A minibinder against a Salinisphaera dehydratase

The binder covers a surface of the Salinisphaera dehydratase made mostly of loops, where exposed backbone and polar side chains lie among proline and phenylalanine rings. Read every structure and binding effect here as a computed prediction, not a measurement.

Target sequence: MAGLYFEEFEVGQRFEHALTRTATEADNMLFCGMTMNPQPLHIDRHFAEQSQFGQPLVNSLFTLALMIGISVHDTTLGTTVANLGMTDTRFPNPVFQGDTISVVSEVASARRSRSKPEVGIIEFIHRAYNQHGDEVATCTRQAMMRCRGESAA

Starting binder, 93 residues: GGPSDDDVARRFKAFLNARRAAGADGRPWSLDELAEQARLVRSGEADEEALEEQARESDAPTYSDRSARRIYGNLKDLSPEEIAEILLRDQMV

Computed backbone of the complex, before any changes:
Amino acid sequence: MAGLYFEEFEVGQRFEHALTRTATEADNMLFCGMTMNPQPLHIDRHFAEQSQFGQPLVNSLFTLALMIGISVHDTTLGTTVANLGMTDTRFPNPVFQGDTISVVSEVASARRSRSKPEVGIIEFIHRAYNQHGDEVATCTRQAMMRCRGESAA
Amino acid sequence: GGPSDDDVARRFKAFLNARRAAGADGRPWSLDELAEQARLVRSGEADEEALEEQARESDAPTYSDRSARRIYGNLKDLSPEEIAEILLRDQMV
């Protein structure tokens, strides 16, 4: 699988990404440690068992990063110049250790750069789901993508 | 007597979503407000339509039925005051 060049995206194009991944206790502990997030809902099982969730909650920023990462292999691998930003980041439902994440993406807009004709801007809407089909994360991401130029067909 | 478990769970979802909306709107519910709403949900006196309207008028996300039922299951045997303390503590992020 490989990334697409700007011209190969169409507005409304939908990707059901083939990769899935389980979020684990090891992931949650490592990510929180690496990012210096000491929230007891994530790293203290005794505390989390007394919470409304009854168990440790996976750090939502881990889920966000995983969602974007799962989308890379068939959209932007090797063809992204830059991530320009993200808007409308939301986490509707919790992710727990042991949940398996799948991702769908949609192309919301596409425009060629006026100042850099060798690139275009793709706006992706990313949505992540757990194994029950609950939406656990979403964001809109603006990516600067390389144009193919000579062999667009 | 009293409302069925399914009726309480449904109202509890409305309560959780309205709580989420209040926080997103910059007016998180106080301990007393949480306890009062938890009490009303348990007794069947909660205004489900008002809670749903509050959530609908907000940009806050809403829980799925499955997520809301999980939270309800973890809290349903606690007193309204205990529920309020847990929810207040958990929203202090």
């Amino acid at each position: 699988m490989a990334g697409l060049y700007f011209e190969e995206f169409e507005v409304g194009q939908r990707f059901e990404h083939a990769l899935t991944r389980t979020a684990t206790e090891a992931d949650n502990m490592l990510f929180c440690g690496m990012t210096m997030n000491p929230q007891p809902l994530h790293i203290d099982r005794h505390f989390a068992e007394q919470s409304q969730f009854g168990q440790p909650l996976v750090n939502s920023l881990f889920t966000l990063a995983l969602m974007i990462g799962i989308s890379v292999h068939d959209t932007t691998l090797g063809t992204t110049v830059a991530n320009l930003g993200m808007t409308d980041t939301r986490f509707p439902n919790p992710v727990f250790q042991g949940d398996t994440i799948s991702v769908v993406s949609e192309v919301a807009s596409a425009r060629r750069s006026r100042s850099k004709p060798e690139v275009g801007i793709i706006e992706f809407i990313h949505r992540a789901y757990n194994q029950h089909g609950d939406e656990v994360a979403t964001c809109t991401r603006q990516a600067m993508m390389r144009c193919r130029g000579e062999s667009a067909a | 007597g009293g409302p069925s478990d399914d009726d309480v769970a449904r109202r509890f979802k409305a309560f959780l979503n309205a709580r989420r909306a209040a926080g997103a709107d910059g007016r998180p519910w106080s301990l007393d407000e949480l306890a009062e709403q938890a009490r009303l949900v348990r007794s069947g006196e909660a205004d489900e339509e008002a809670l749903e309207e509050q959530a609908r008028e907000s940009d806050a996300p809403t829980y799925s039925d499955r997520s809301a039922r999980r939270i309800y299951g973890n809290l349903k045997d606690l007193s309204p005051e205990e529920i309020a303390e847990i929810l207040l503590r958990d929203q202090m992020v």

At the outset, binder helices 4 and 5 gather around the target's Q52 and F53. Helix 1, the start of helix 4 and the loop preceding it meet the target loop from R90 to F96. Each mutant is made from, and compared with, the best design so far, called the working design.

1. Should the binder carry D59N+Y63M+R89N, its predicted affinity falls sharply. In the working design, the backbone of loop residue D59 hydrogen-bonds to target R90, and Y63 rests on target P94. R89, in helix 5, lies against target F47 and bonds to the backbone of Q50. The mutant has no dependable bound model, and the loss cannot be assigned to any single change.

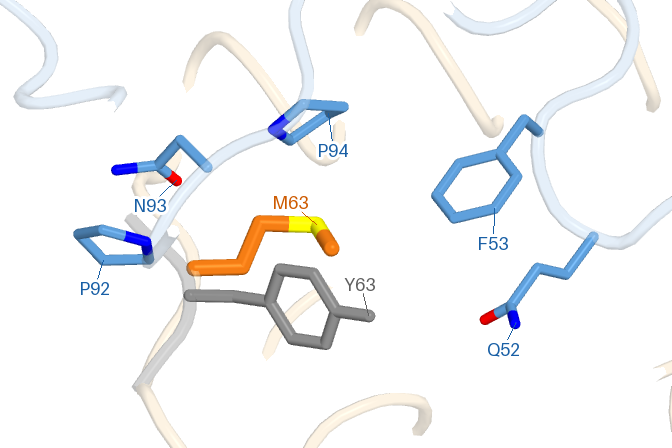
Binder Y63M beside target Q52, F53, P92, N93 and P94, with the old side chain gray, the new one orange and target residues blue. In every panel, a dashed line is a polar contact in that particular model; some don't hold up in repeat predictions, and the text doesn't count them.

2. I71A yields a binder expected to grip the target far less firmly than the working design. I71 reaches from helix 4 to target Q52 and F53. With alanine, no convincing complex emerges, probably because a methyl group cannot fill the space that the branched hydrophobic side chain occupies.

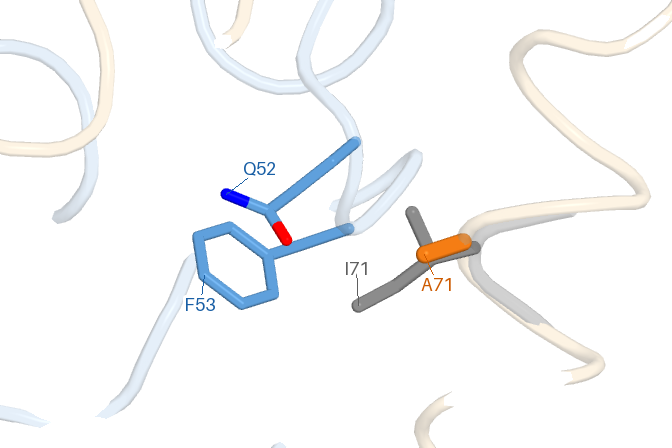
Binder I71A with target Q52 and F53.

3. Once L87Y is introduced, the modeled interaction weakens. Like leucine, tyrosine at this helix 5 position touches target Q52, and it adds a hydrogen bond to that residue's backbone. Other contacts appear too, including a salt bridge from binder R70 to target D99. However, binder I71 loses its packing against Q52, N74 its bond to the Q52 backbone, and R89 its packing against target F47. The larger ring may unsettle its neighbors by more than the new contacts repay.

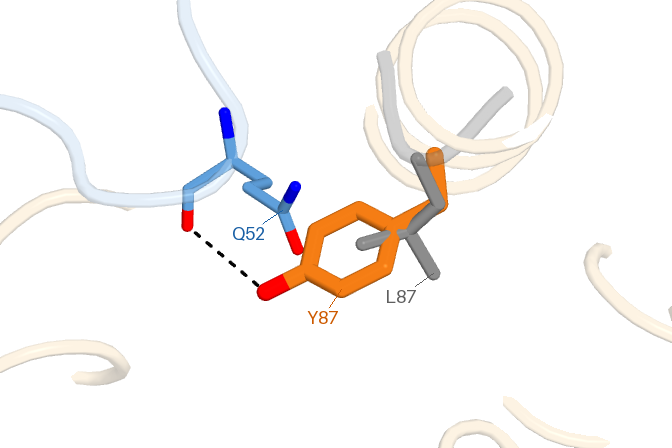
Binder L87Y next to target Q52.

4. Should the binder carry R20S, its computed affinity drops steeply. From helix 1, R20 hydrogen-bonds to the backbone of target F91 and P92 and leans on the proline ring. Arginine is a long donor well suited to exposed carbonyls. Serine is presumably too short to reach them, and the mutant cannot be placed reliably.

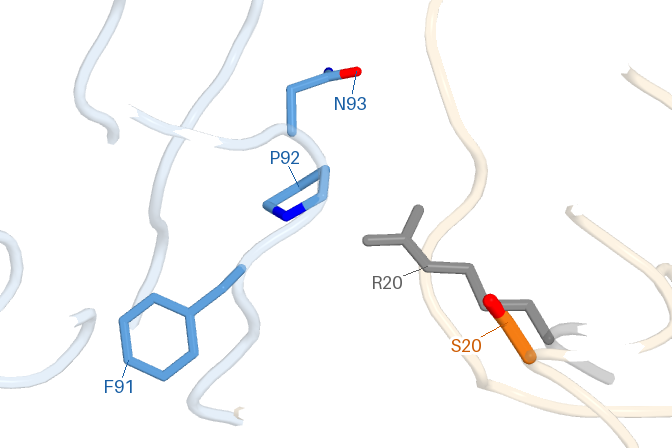
Binder R20S facing target F91, P92 and N93.

5. R66L+R70L+R89K yields a binder predicted to hold the target much less firmly, with no clear binding position. In helix 4, R66 ordinarily contacts target H132, and R70 target F96. The leucines remove charge and reach, while lysine at 89 keeps the charge but lacks arginine's flat, multi-donor tip. Any of these could matter.

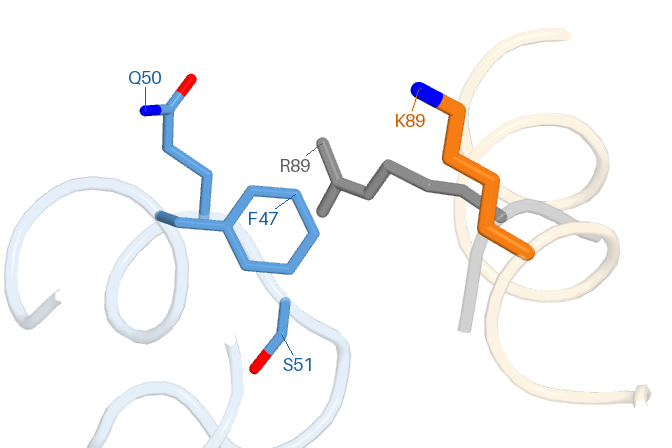
Binder R89K, laid onto the earlier design's pose, with target F47, Q50 and S51.

6. Once A60M is introduced, the predicted interaction persists at about the same strength. Either side chain at this loop position only grazes target R90. Binder P61 gains contact with R90, while D59 loses its bond to it, R20 loses its bond to target F91, and Y63 slips off target P94. These shifts seem to balance or matter little, and the working design keeps A60.

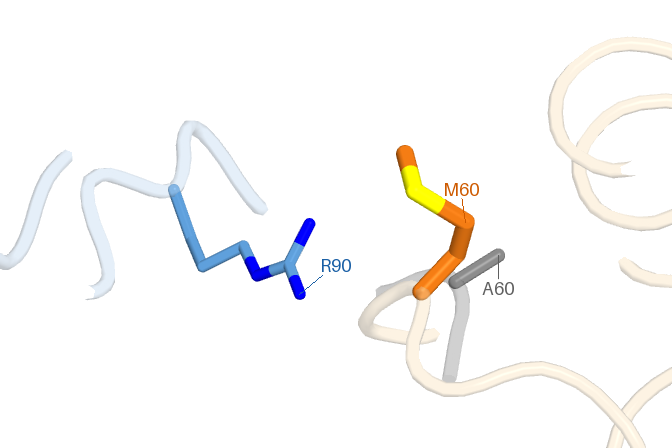
Binder A60M near target R90.

7. Should the binder carry Y63F, its expected affinity holds roughly steady. Tyrosine rests on target P94, whereas phenylalanine merely brushes P92, N93 and P94. The hydroxyl and the closer fit apparently contribute little, although this does not show that the ring is dispensable. Y63 stays.

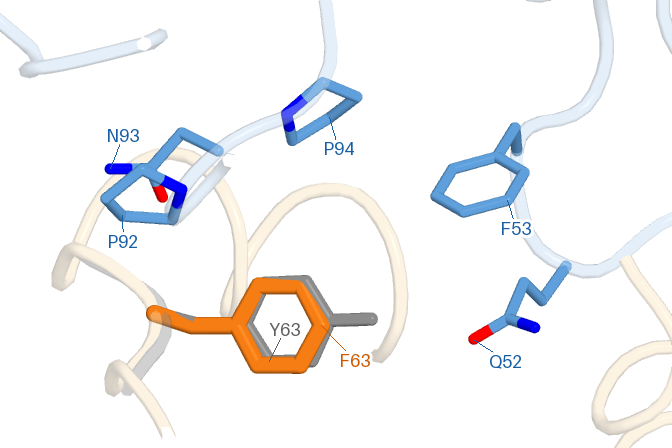
Binder Y63F with target Q52, F53, P92, N93 and P94.

8. S64P yields a binder with a far weaker predicted grip. Just before helix 4, S64 bonds to target N93 through its backbone, and to N93 and D134 through its hydroxyl. Proline has neither an amide hydrogen nor a hydroxyl, and it constrains the loop, which may explain why no trustworthy complex is found.

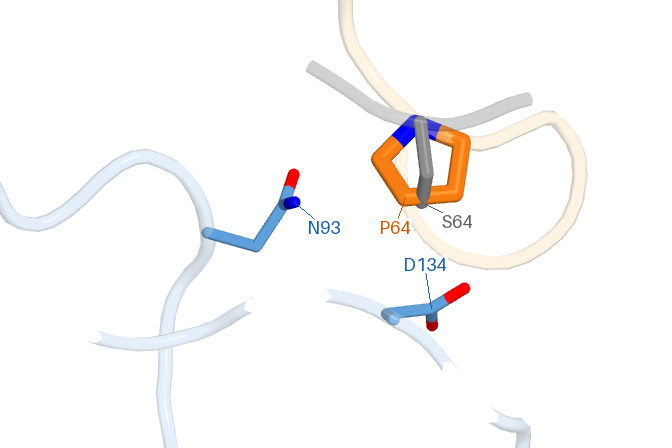
Binder S64P beside target N93 and D134.

9. Once L87K is introduced, the modeled interaction weakens greatly, leaving the binder's placement uncertain. Leucine offers target Q52 a compact nonpolar surface, and lysine probably brings a charge into tight quarters. Together with L87Y, this suggests that both shape and hydrophobicity count here.

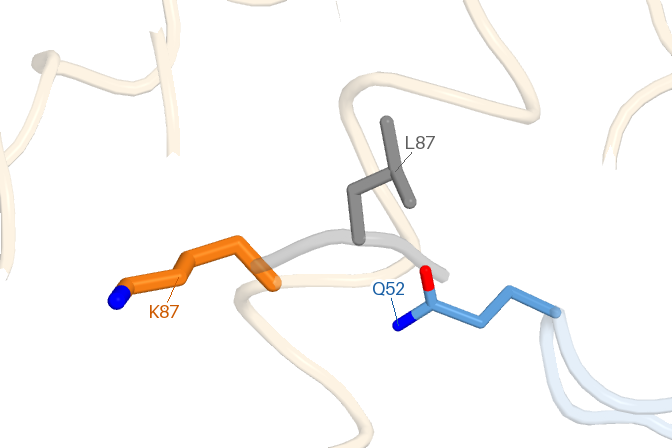
Binder L87K, laid onto the earlier design's pose, with target Q52.

10. Should the binder carry R70N, its predicted affinity rises. Arginine lies against target F96, while the shorter, neutral asparagine only skims Q52, F53 and F96. These contacts do not explain the gain. R70N enters the working design.

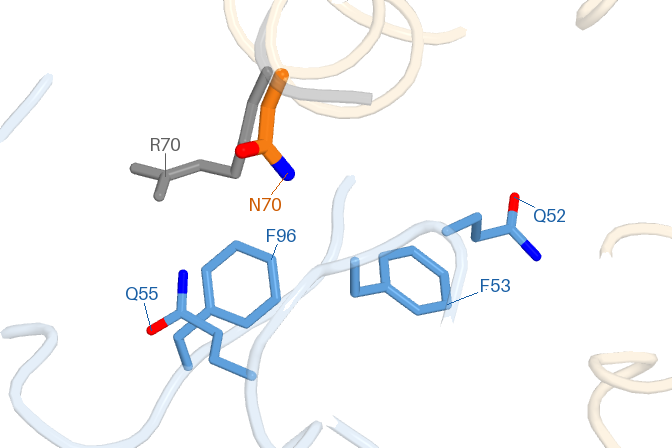
Binder R70N among target Q52, F53, Q55 and F96.

11. V93A yields a binder expected to grip more firmly than the working design. Valine, at the binder's C terminus, makes no lasting contact. Alanine settles against target P40 and F47, and its backbone hydrogen-bonds to Q39. The smaller side chain plausibly lets the chain end approach closely enough to bond. V93A is carried forward with R70N.

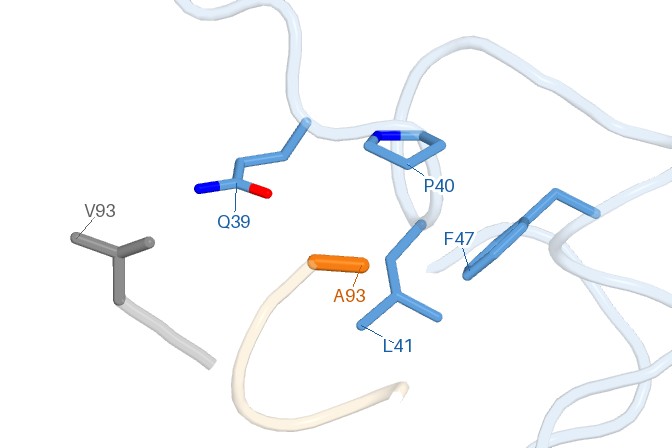
Binder V93A, with the earlier binder laid onto the mutant's pose, beside target Q39, P40, L41 and F47.

12. Once T62R+I71A+A93V is introduced, the computed interaction weakens severely, and no reliable bound arrangement remains. Loop residue T62 has only glancing contact with target P92 and N93, and the effect of arginine there is not isolated. The other changes could suffice: I71A is already costly alone, and A93V reverses the change that brings the terminus onto target Q39, P40 and F47.

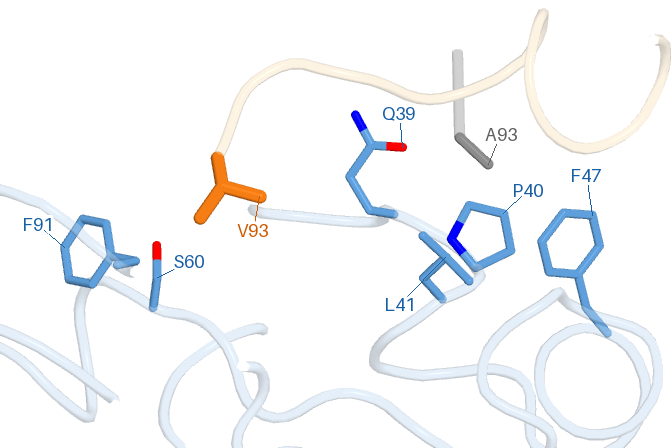
Binder A93V, laid onto the earlier design's pose, with target residues including Q39, P40, L41 and F47.

13. Should the binder carry R20F+D59G+I86N, its predicted affinity plunges, with no credible complex to inspect. Phenylalanine cannot donate R20's hydrogen bonds to target F91 and P92. Asparagine puts a polar group where I86, in helix 5, presses on target S51 and Q52. Glycine may loosen the backbone that bonds to target R90. This mutant cannot separate their effects.

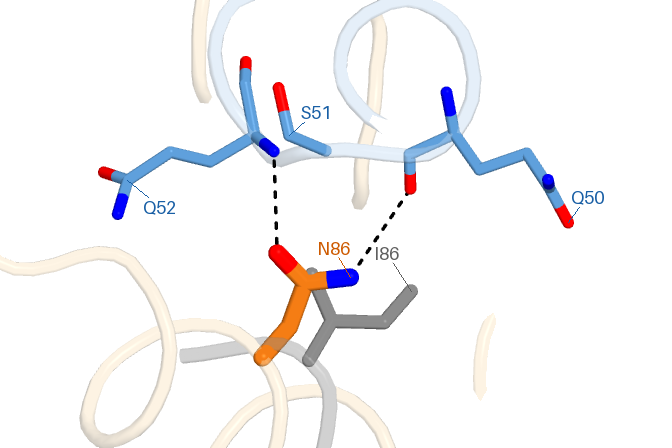
Binder I86N with target Q50, S51 and Q52.

14. S30T yields a binder modeled to grip about as firmly as the working design. Neither serine nor threonine in this loop keeps any contact with the target, so a conservative swap likely has little to alter. S30 is retained.

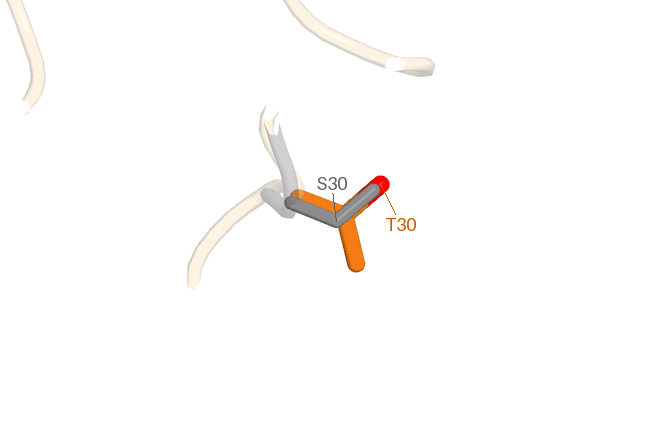
Binder S30T, with no target residue near enough to draw.

15. Once F12M+G23D+D59G is introduced, the predicted interaction strengthens. Positions 12 and 23, in helix 1, have no stable target contact before or after. G59 gives up the backbone bond to target R90 and now scarcely meets it, while binder N70 gains a hydrogen bond to the backbone of target F53. A small repositioning could be responsible, but no single change can take the credit. All three are kept.

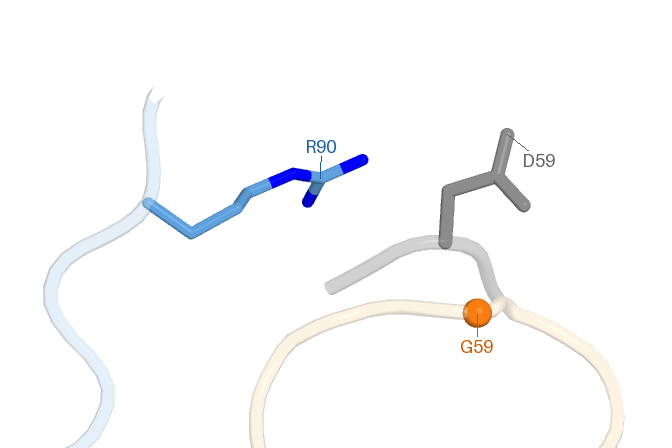
Binder D59G near target R90.

The best design overall carries F12M+G23D+D59G+R70N+V93A and is predicted to bind far better than the starting binder.

Final sequence: GGPSDDDVARRMKAFLNARRAADADGRPWSLDELAEQARLVRSGEADEEALEEQARESGAPTYSDRSARNIYGNLKDLSPEEIAEILLRDQMA

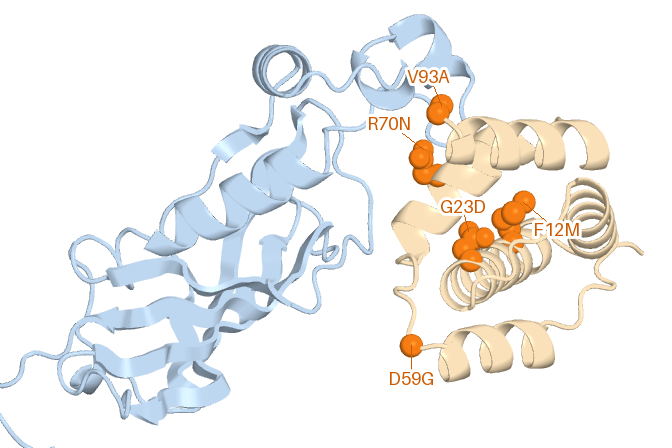
The whole final complex, with the target pale blue, the binder pale orange and side chains that differ from the start as orange spheres.

Against this target, the predictions favor a snug aliphatic surround for Q52, supplied by binder I71, L75, I86 and L87, with the clearest evidence at 71 and 87. Polar binder residues N70, N74, R89 and D90 border it and bond to the target backbone. Along target F91 to P94, the models favor a long donor at binder position 20 and a small hydrogen-bonding residue at 64, accompanied by S67 on target N93 and a salt bridge from R66 to target D134. At the binder's C terminus, a small alanine suits target Q39, P40, L41 and F47.

The Y63 hydroxyl and the backbone bond from binder position 59 appear expendable. The predictions argue against shortening R20 or I71, putting proline at 64, placing a bulky ring or a positive charge at 87, and returning to valine at 93.